User: The target is a Ger(x)C family spore germination C-terminal domain-containing protein from Bacillaceae.

Target sequence: KIKGVVRITSSSVKINAVRDGEKFHFNIHVDAKGTLTDLEEHLSSKKIEELVTKQIEAEIRSTYQNGIDKEIDVYSLKNILFHDRVKPQQLKNYTLSTNSIKNVTVNFLLENRGLYD

Starting nanobody, numbered sequentially along the chain: QVQLQESGGGLVQAGGSLRLSCAASGSIYRINIMGWYRQAPGKEREFVAGISRGGSTNYADSVKGRFTISRDNAKNTVYLQMNSLKPEDTAVYYCAVGNVILLDGDYDYESYYDYWGQGTQVTVSS

Here is the predicted structure of the unmutated complex.
Amino acid sequence: KIKGVVRITSSSVKINAVRDGEKFHFNIHVDAKGTLTDLEEHLSSKKIEELVTKQIEAEIRSTYQNGIDKEIDVYSLKNILFHDRVKPQQLKNYTLSTNSIKNVTVNFLLENRGLYD
Amino acid sequence: QVQLQESGGGLVQAGGSLRLSCAASGSIYRINIMGWYRQAPGKEREFVAGISRGGSTNYADSVKGRFTISRDNAKNTVYLQMNSLKPEDTAVYYCAVGNVILLDGDYDYESYYDYWGQGTQVTVSS
């Protein structure tokens, strides 16, 4: 187990839809930057970025699933379909599921690592 | 900016229960951790409980087993269910949020929390 706290200083999220027959799958792309404090072990910047990337993906998927369990579209995925000209009748009956999120790609840049490695 | 609104405080008999709520609004994408602190008269503010966006929780020893923190990420709301209340739980309870990610560790340091609510009074009578 690795102790550390990452403070997110900036982030952006892009989501695109891909048609798969009568269903849609969504890809989520996150760019984030942050600083690391309270690290108890020496780790390379690459390892730190890998750990943070995995944590952000897990939190994105967990947040989505919690919304689905409550019938809430927390990322407004259906609004993306509306802007992609999916017909209103198809959208009205379209149900999001756990599998609607296909890929989550996270690109995290560590800003304050300069004395590591 | 993030605005925080606490609710649910009040007067309760020892052994009773209360549920605190705190709703966040504004720049809510800057919220990763949410937590509760409390301050009794004449004492320093102390950590009560914290929760990550992914649901990981952390409790002060004095409240473990009696208090439960939870959050609703869709509503950006954090809750504190307080059971088996004691007079020593009497305090102003503050909601706090921050934009930090836990790799593994305790998040009971005030510097991790960027935004704070106004507080809600909890009074437990004997």
């Amino acid at each position: 187990k690795i102790k550390g706290v990452v403070r997110i200083t900036s982030s952006s999220v892009k989501i695109n839809a891909v048609r798969d027959g009568e269903k849609f799958h969504f890809n989520i792309h996150v760019d984030a930057k942050g600083t690391l404090t309270d690290l108890e072990e020496h780790l390379s910047s690459k390892k730190i970025e890998e750990l943070v990337t995995k944590q952000i993906e897990a939190e994105i998927r967990s947040t989505y699933q919690n919304g689905i369990d409550k019938e809430i579209d927390v990322y407004s995925l259906k609004n993306i379909l509306f802007h992609d000209r999916v017909k209103p009748q198809q959208l009205k009956n379209y149900t999001l599921s756990t599998n609607s999120i296909k890929n989550v790609t996270v690109n995290f840049l560590l800003e304050n690592r300069g004395l590591y490695d | 900016q993030v605005q925080l609104q606490e609710s649910g405080g009040g007067l309760v008999q020892a052994g009773g229960s209360l549920r605190l709520s705190c709703a966040a609004s504004g720049s809510i994408y800057r919220i990763n951790i949410m937590g509760w602190y409390r301050q009794a008269p004449g004492k320093e503010r102390e950590f009560v409980a914290g929760i990550s966006r992914g649901g990981s929780t952390n409790y002060a020893d004095s409240v473990k087993g009696r208090f439960t923190i939870s959050r609703d990420n869709a509503k950006n709301t954090v809750y504190l269910q307080m059971n088996s209340l004691k007079p020593e739980d009497t305090a102003v309870y503050y909601c706090a949020v921050g934009n930090v990610i836990l790799l593994d560790g305790d998040y009971d340091y005030e510097s991790y929390y960027d935004y704070w609510g106004q507080g809600t009074q909890v009074t437990v009578s004997s």

All structures and binding effects here are computed predictions, not measurements.

Does giving the nanobody threonine in place of Asn99, aspartate in place of Val100, phenylalanine in place of Ile101 and glutamate in place of Ser111 favour binding or disfavour it?

Reply: Disfavours it, by prediction. Neither sequence has a reliable placement on the target, so contacts cannot explain the effect of these CDR3 mutations. The starting nanobody remains the template, meaning the best design so far, on which each variant is built.

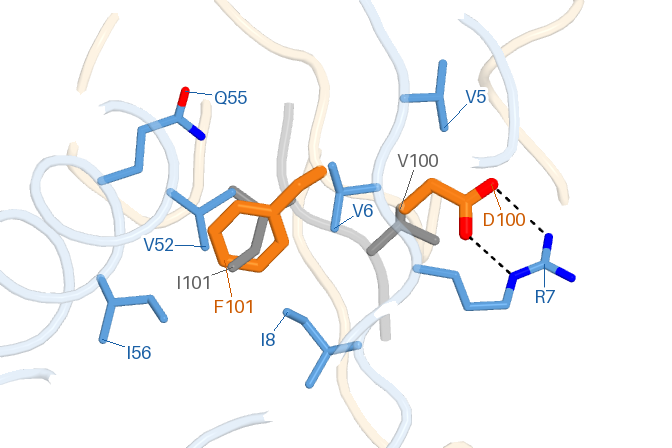
Phenylalanine in place of Ile101 and aspartate in place of Val100, with old side chains gray, new ones orange and target residues, including Val5 to Ile8, blue. Throughout, dashed lines are the polar contacts of just the one model drawn; the discussion ignores those that don't recur across predictions.

User: For tighter predicted binding, is it worth synthesizing a variant with leucine in place of Asn32, tyrosine in place of Val100, leucine in place of Ile101 and asparagine in place of Leu103?

Reply: Probably not; predicted binding looks unchanged. These CDR1 and CDR3 mutations leave the binding mode uncertain, and the template stays.

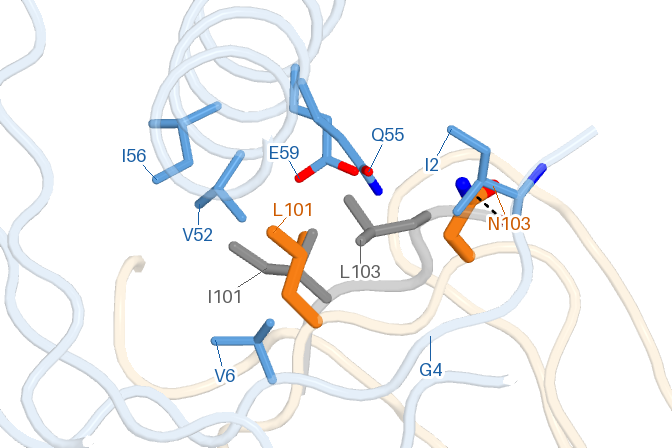
Leucine in place of Ile101 and asparagine in place of Leu103, near target Gly4, Val6 and Gln55.

User: Estimate the effect of glutamate in place of Leu103, phenylalanine in place of Tyr107, glycine in place of Ser111 and serine in place of Tyr112.

Reply: They are predicted to impair binding and are dropped. With four CDR3 mutations and no dependable structure, the cause is unclear.

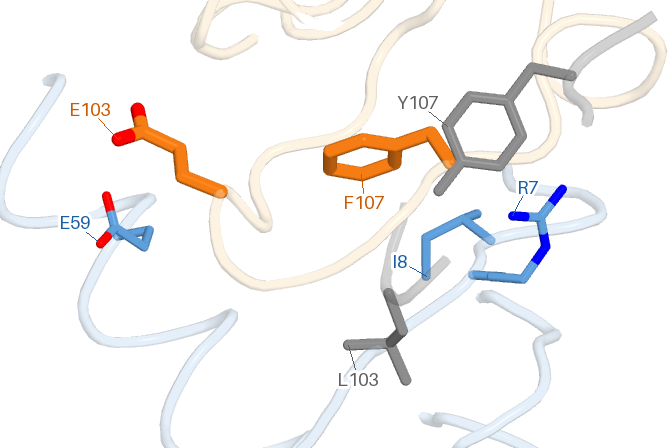
Glutamate in place of Leu103 and phenylalanine in place of Tyr107, near target Arg7, Ile8 and Glu59, with the old binder overlaid on the new pose.

User: Is the variant with glycine in place of Ile101 expected to bind worse than the template?

Reply: Yes, it is predicted to be worse, so isoleucine stays. Glycine removes a hydrophobic side chain and loosens the backbone. Either might matter, but the modelled complex is too uncertain to tell.

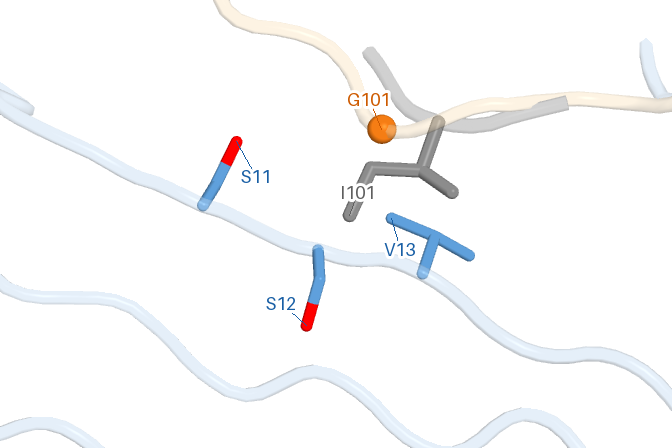
Glycine in place of Ile101, near target Ser11, Ser12 and Val13, with the old binder overlaid on the new pose.

User: How does glutamine in place of Val100 stack up against the template?

Reply: Behind it in predicted binding. This CDR3 position may prefer compact, nonpolar valine to a longer polar side chain, though there are no trustworthy contacts to confirm that.

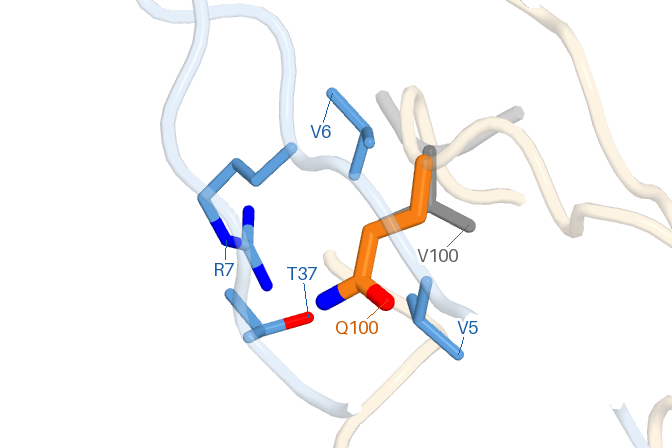
Glutamine in place of Val100, near target Val5, Val6, Arg7 and Thr37.

User: Does phenylalanine in place of Gly105 favour binding or disfavour it?

Reply: The prediction is that it disfavours it. CDR3 may need glycine's small size or flexibility here, but the loop's position on the target is unresolved. Glycine is retained.

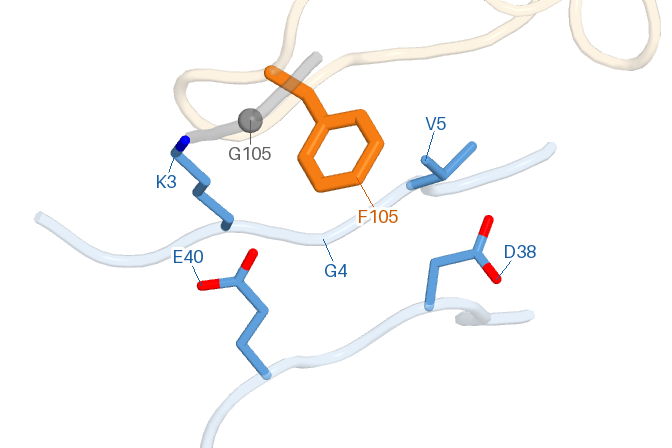
Phenylalanine in place of Gly105, near target Lys3, Val5, Asp38 and Glu40.

User: Is histidine in place of Leu102 worth synthesizing for tighter predicted binding?

Reply: Probably not; computed binding is about the same. A polar ring at this CDR3 position does nothing to settle the nanobody's placement, and the template is unchanged.

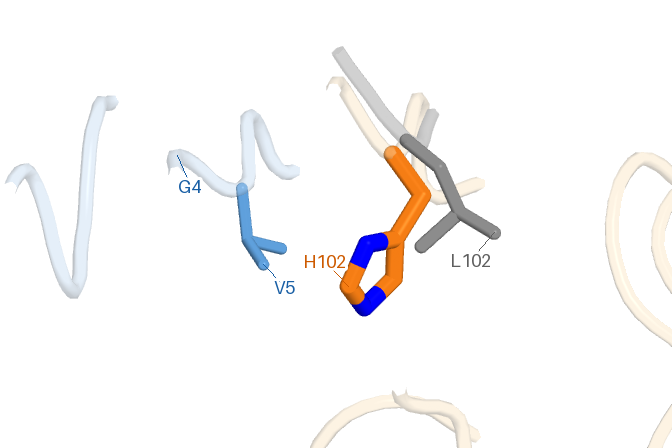
Histidine in place of Leu102, near target Gly4 and Val5.

User: Estimate whether arginine in place of Leu102 improves, impairs or maintains binding.

Reply: It is expected to maintain it, and is not adopted. The structure is still uncertain, but tolerance of both histidine and arginine suggests that leucine's hydrophobic side chain contributes little.

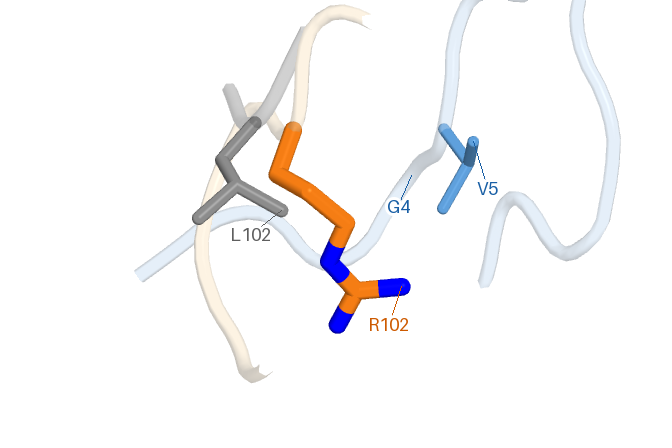
Arginine in place of Leu102, near target Gly4 and Val5.

User: Is the variant with lysine in place of Tyr109 worse than the template in computed binding?

Reply: No, it is predicted to be better, and becomes the template. The nanobody now has a credible placement, with the positive Lys109 in CDR3 forming a salt bridge to target Asp38. Binder Asn99 and Ile101 pair backbone to backbone with target Ile8 and Val6, much like a neighbouring strand in a sheet.

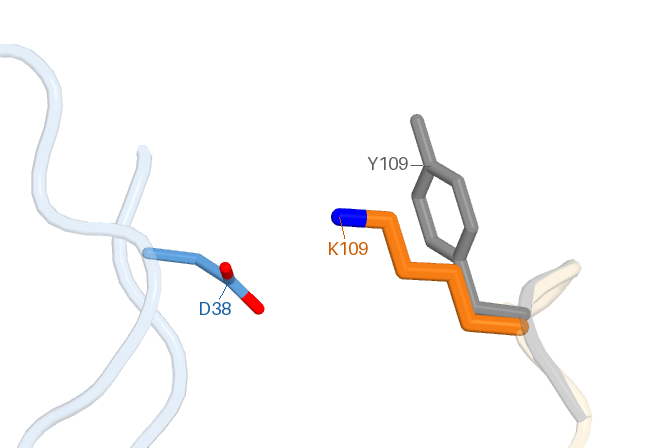
Lysine in place of Tyr109, near target Asp38.

User: How does asparagine in place of Lys109 stack up against this template?

Reply: Roughly level in predicted binding, so lysine stays. Asparagine loses the salt bridge to target Asp38 and makes no lasting contact of its own. The earlier gain may therefore owe more to removing tyrosine than to pairing charges.

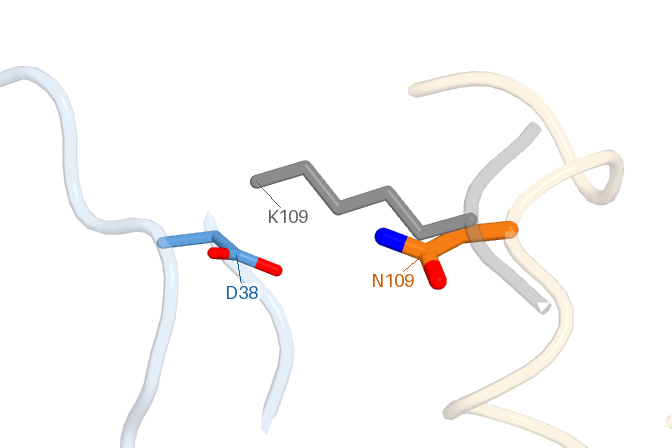
Asparagine in place of Lys109, near target Asp38.

User: Do tryptophans in place of Asn99 and Val100, valine in place of Asp104 and glutamate in place of Ser111 favour binding or disfavour it?

Reply: They strongly disfavour predicted binding and are discarded. In the template, Asn99 pairs with target Ile8, Val100 rests against target Val5 and Arg7, Asp104 makes backbone hydrogen bonds with target Ile2 and Gly4, and Ser111's backbone bonds to target Arg7. The variant has no reliable placement. Adjacent tryptophans might crowd the strand pairing, but no mutation can be blamed individually.

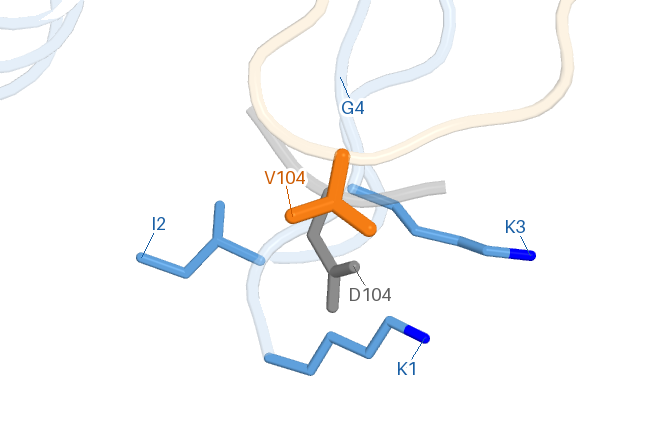
Valine in place of Asp104, near target Lys1 to Gly4.

User: Is tryptophan in place of Ile101 worth synthesizing if my goal is tighter predicted binding?

Reply: No, it is expected to bind worse. Ile101 nestles between Ile8 on the target's strand and Gln55 and Ile56 on its helix, whereas tryptophan leaves the complex poorly defined. Since glycine also fared worse, this site seems to suit a medium-sized hydrophobic side chain.

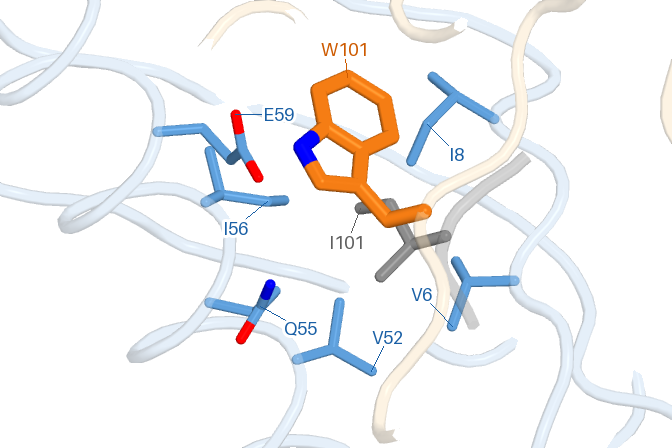
Tryptophan in place of Ile101, near target Val6, Ile8, Gln55 and Ile56.

User: Estimate whether valine in place of Leu102 improves, impairs or maintains binding.

Reply: It is predicted to improve binding greatly, and this variant becomes the template. The contacts do not explain why: leucine lay against target Val5, valine only grazes target Gly4, Val5 and Gln55, and binder Asp104 loses its packing with target Lys3. Valine branches close to the backbone and favours an extended strand, so it may shape CDR3 for pairing. That would fit the neutral results for histidine and arginine, which lack such branching.

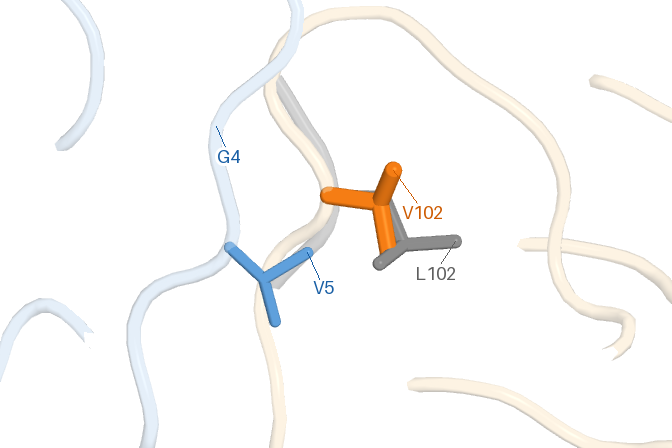
Valine in place of Leu102, near target Gly4 and Val5.

User: Is predicted binding worse with proline in place of Val100, valine in place of Ile101, methionine in place of Asp104 and glycine in place of Ser111?

Reply: Yes, far worse by prediction, so the template stands. The original residues touch the target from Lys1 to Ile8, with Ile101 also reaching the helix, while the variant has no convincing placement. Proline lacks a backbone amide hydrogen and could distort the paired strand, though its effect is not isolated.

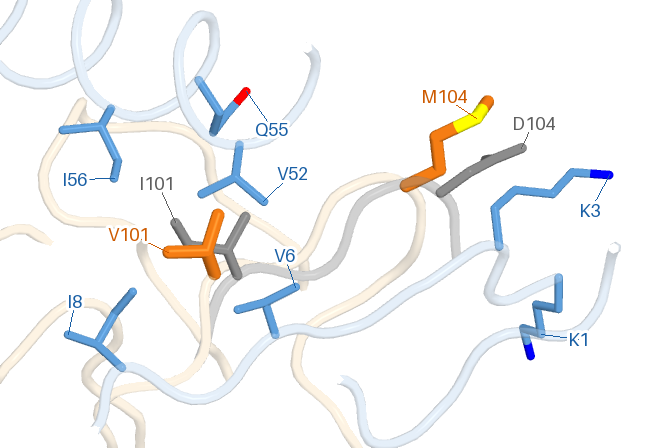
Valine in place of Ile101 and methionine in place of Asp104, near target Lys1, Lys3, Val6 and Ile8.

User: How does aspartate in place of Tyr29 stack up against the template?

Reply: Roughly level in computed binding, and it is not kept. Neither residue at this CDR1 position holds a target contact, which may explain the tolerance. Binder Asp104 regains its packing against target Lys3 without evident benefit.

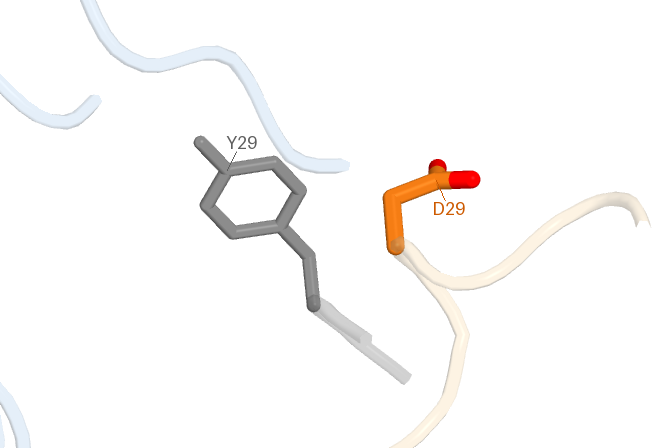
Aspartate in place of Tyr29, with no target residue close enough to draw.

User: Do phenylalanine in place of Gly54, isoleucine in place of Val100, proline in place of Asp106 and leucine in place of Lys109 favour binding or disfavour it?

Reply: They are predicted to disfavour it and are dropped. Gly54 in CDR2 only brushed target Glu59, whereas phenylalanine lies against target Val30, Ile56, Glu59 and Ile60. Ile100 adds contact with target Val6, position 106 stays unengaged, and binder Ser52 and Arg53 gain hydrogen bonds to target Glu59 and Ser11.

However, the nanobody shifts. The salt bridge to target Asp38 is gone, and binder Asn73, Ile101 and Leu103 lose their packing with target Thr63, Gln55 and Leu51, respectively. The new contacts may not repay this disturbed fit along the helix.

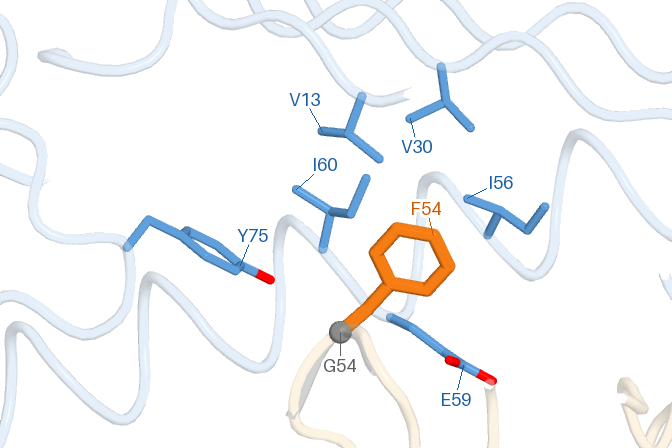
Phenylalanine in place of Gly54, near target Val30, Ile56, Glu59 and Ile60, with the old binder overlaid on the new pose.

User: For tighter predicted binding, is it worth synthesizing the variant with asparagines in place of Ser52 and Asp108, alanine in place of Thr57 and glycine in place of Asp104?

Reply: Yes, likely; predicted binding improves, making this the template. Ser52 had no stable contact, but the longer Asn52 in CDR2 hydrogen-bonds to target Glu59, its amide suiting that carboxylate. Binder Asn32 and Asn73 also gain hydrogen bonds to target Glu59 and Thr63. Gly104 only skims target Lys1 and Ile2, where aspartate had packed, and positions 57 and 108 remain unengaged. The bonds to the helix plausibly help, but the four mutations share the credit.

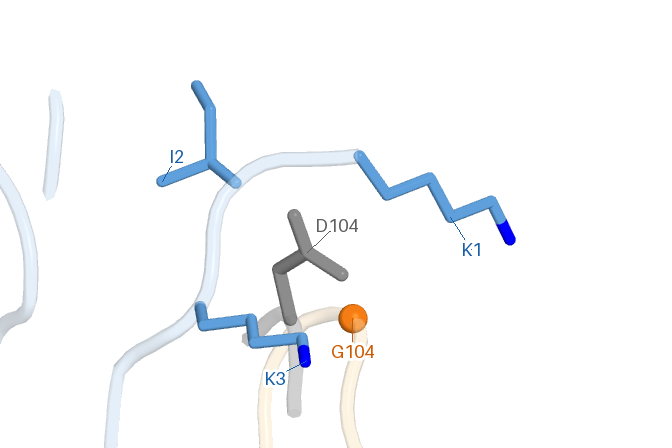
Glycine in place of Asp104, near target Lys1, Ile2 and Lys3.

User: Is the variant with serine in place of Arg30 expected to bind worse than the template?

Reply: No, they are predicted to be comparable, so arginine stays. Neither side chain at this CDR1 position engages the target consistently. Neighbouring Tyr29 gains contact with target Tyr75, to no clear advantage.

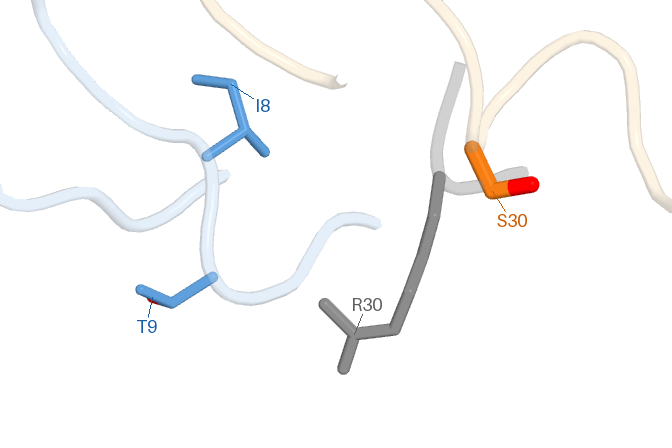
Serine in place of Arg30, near target Ile8 and Thr9.

User: Which design is best overall?

Reply: The current template, which differs from the start by Asn52, Ala57, Val102, Gly104, Asn108 and Lys109. It is predicted to bind far better than the starting nanobody, with moderate confidence in the modelled interface.

Its sequence: QVQLQESGGGLVQAGGSLRLSCAASGSIYRINIMGWYRQAPGKEREFVAGINRGGSANYADSVKGRFTISRDNAKNTVYLQMNSLKPEDTAVYYCAVGNVIVLGGDYNKESYYDYWGQGTQVTVSS

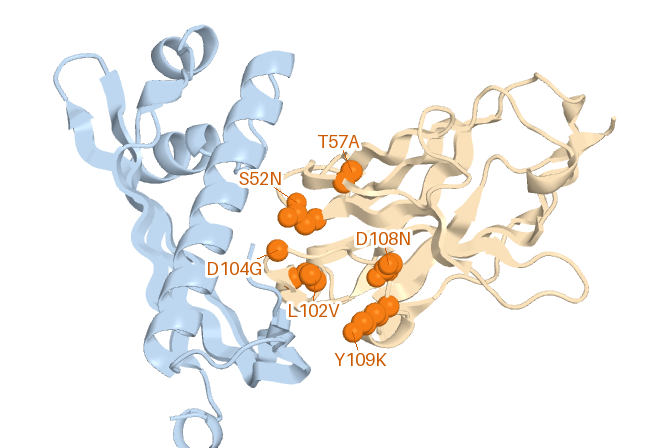
The whole final complex, with the target pale blue, the binder pale orange and side chains that differ from the start as orange spheres.

User: What does this target want from a binder?

Reply: The predictions favour an extended CDR3 whose Asn99, Ile101 and Leu103 pair with the backbone of target Ile8, Val6 and Gly4. Compact, branched valines suit binder positions 100 and 102, while the hydrophobic Ile101 and Leu103 reach the target's helix. Further along, binder Tyr112 covers target Val5, and target Arg7 meets both the backbone of binder Ser111 and the negative charge of binder Asp114. Binder Lys109 pairs with target Asp38, although asparagine serves about as well.

Along the polar part of the helix, the predictions favour hydrogen-bonding partners: binder Asn32 and Asn52 for target Glu59, framework Asn73 for target Thr63, and the backbone of binder Arg53 and Gly54 for target Thr63 and Ser62.

In the binder, they argue against glycine or tryptophan at 101, glutamine at 100, phenylalanine at 105 and tyrosine at 109. Combinations that put proline or adjacent tryptophans into the pairing strand bring the largest predicted losses.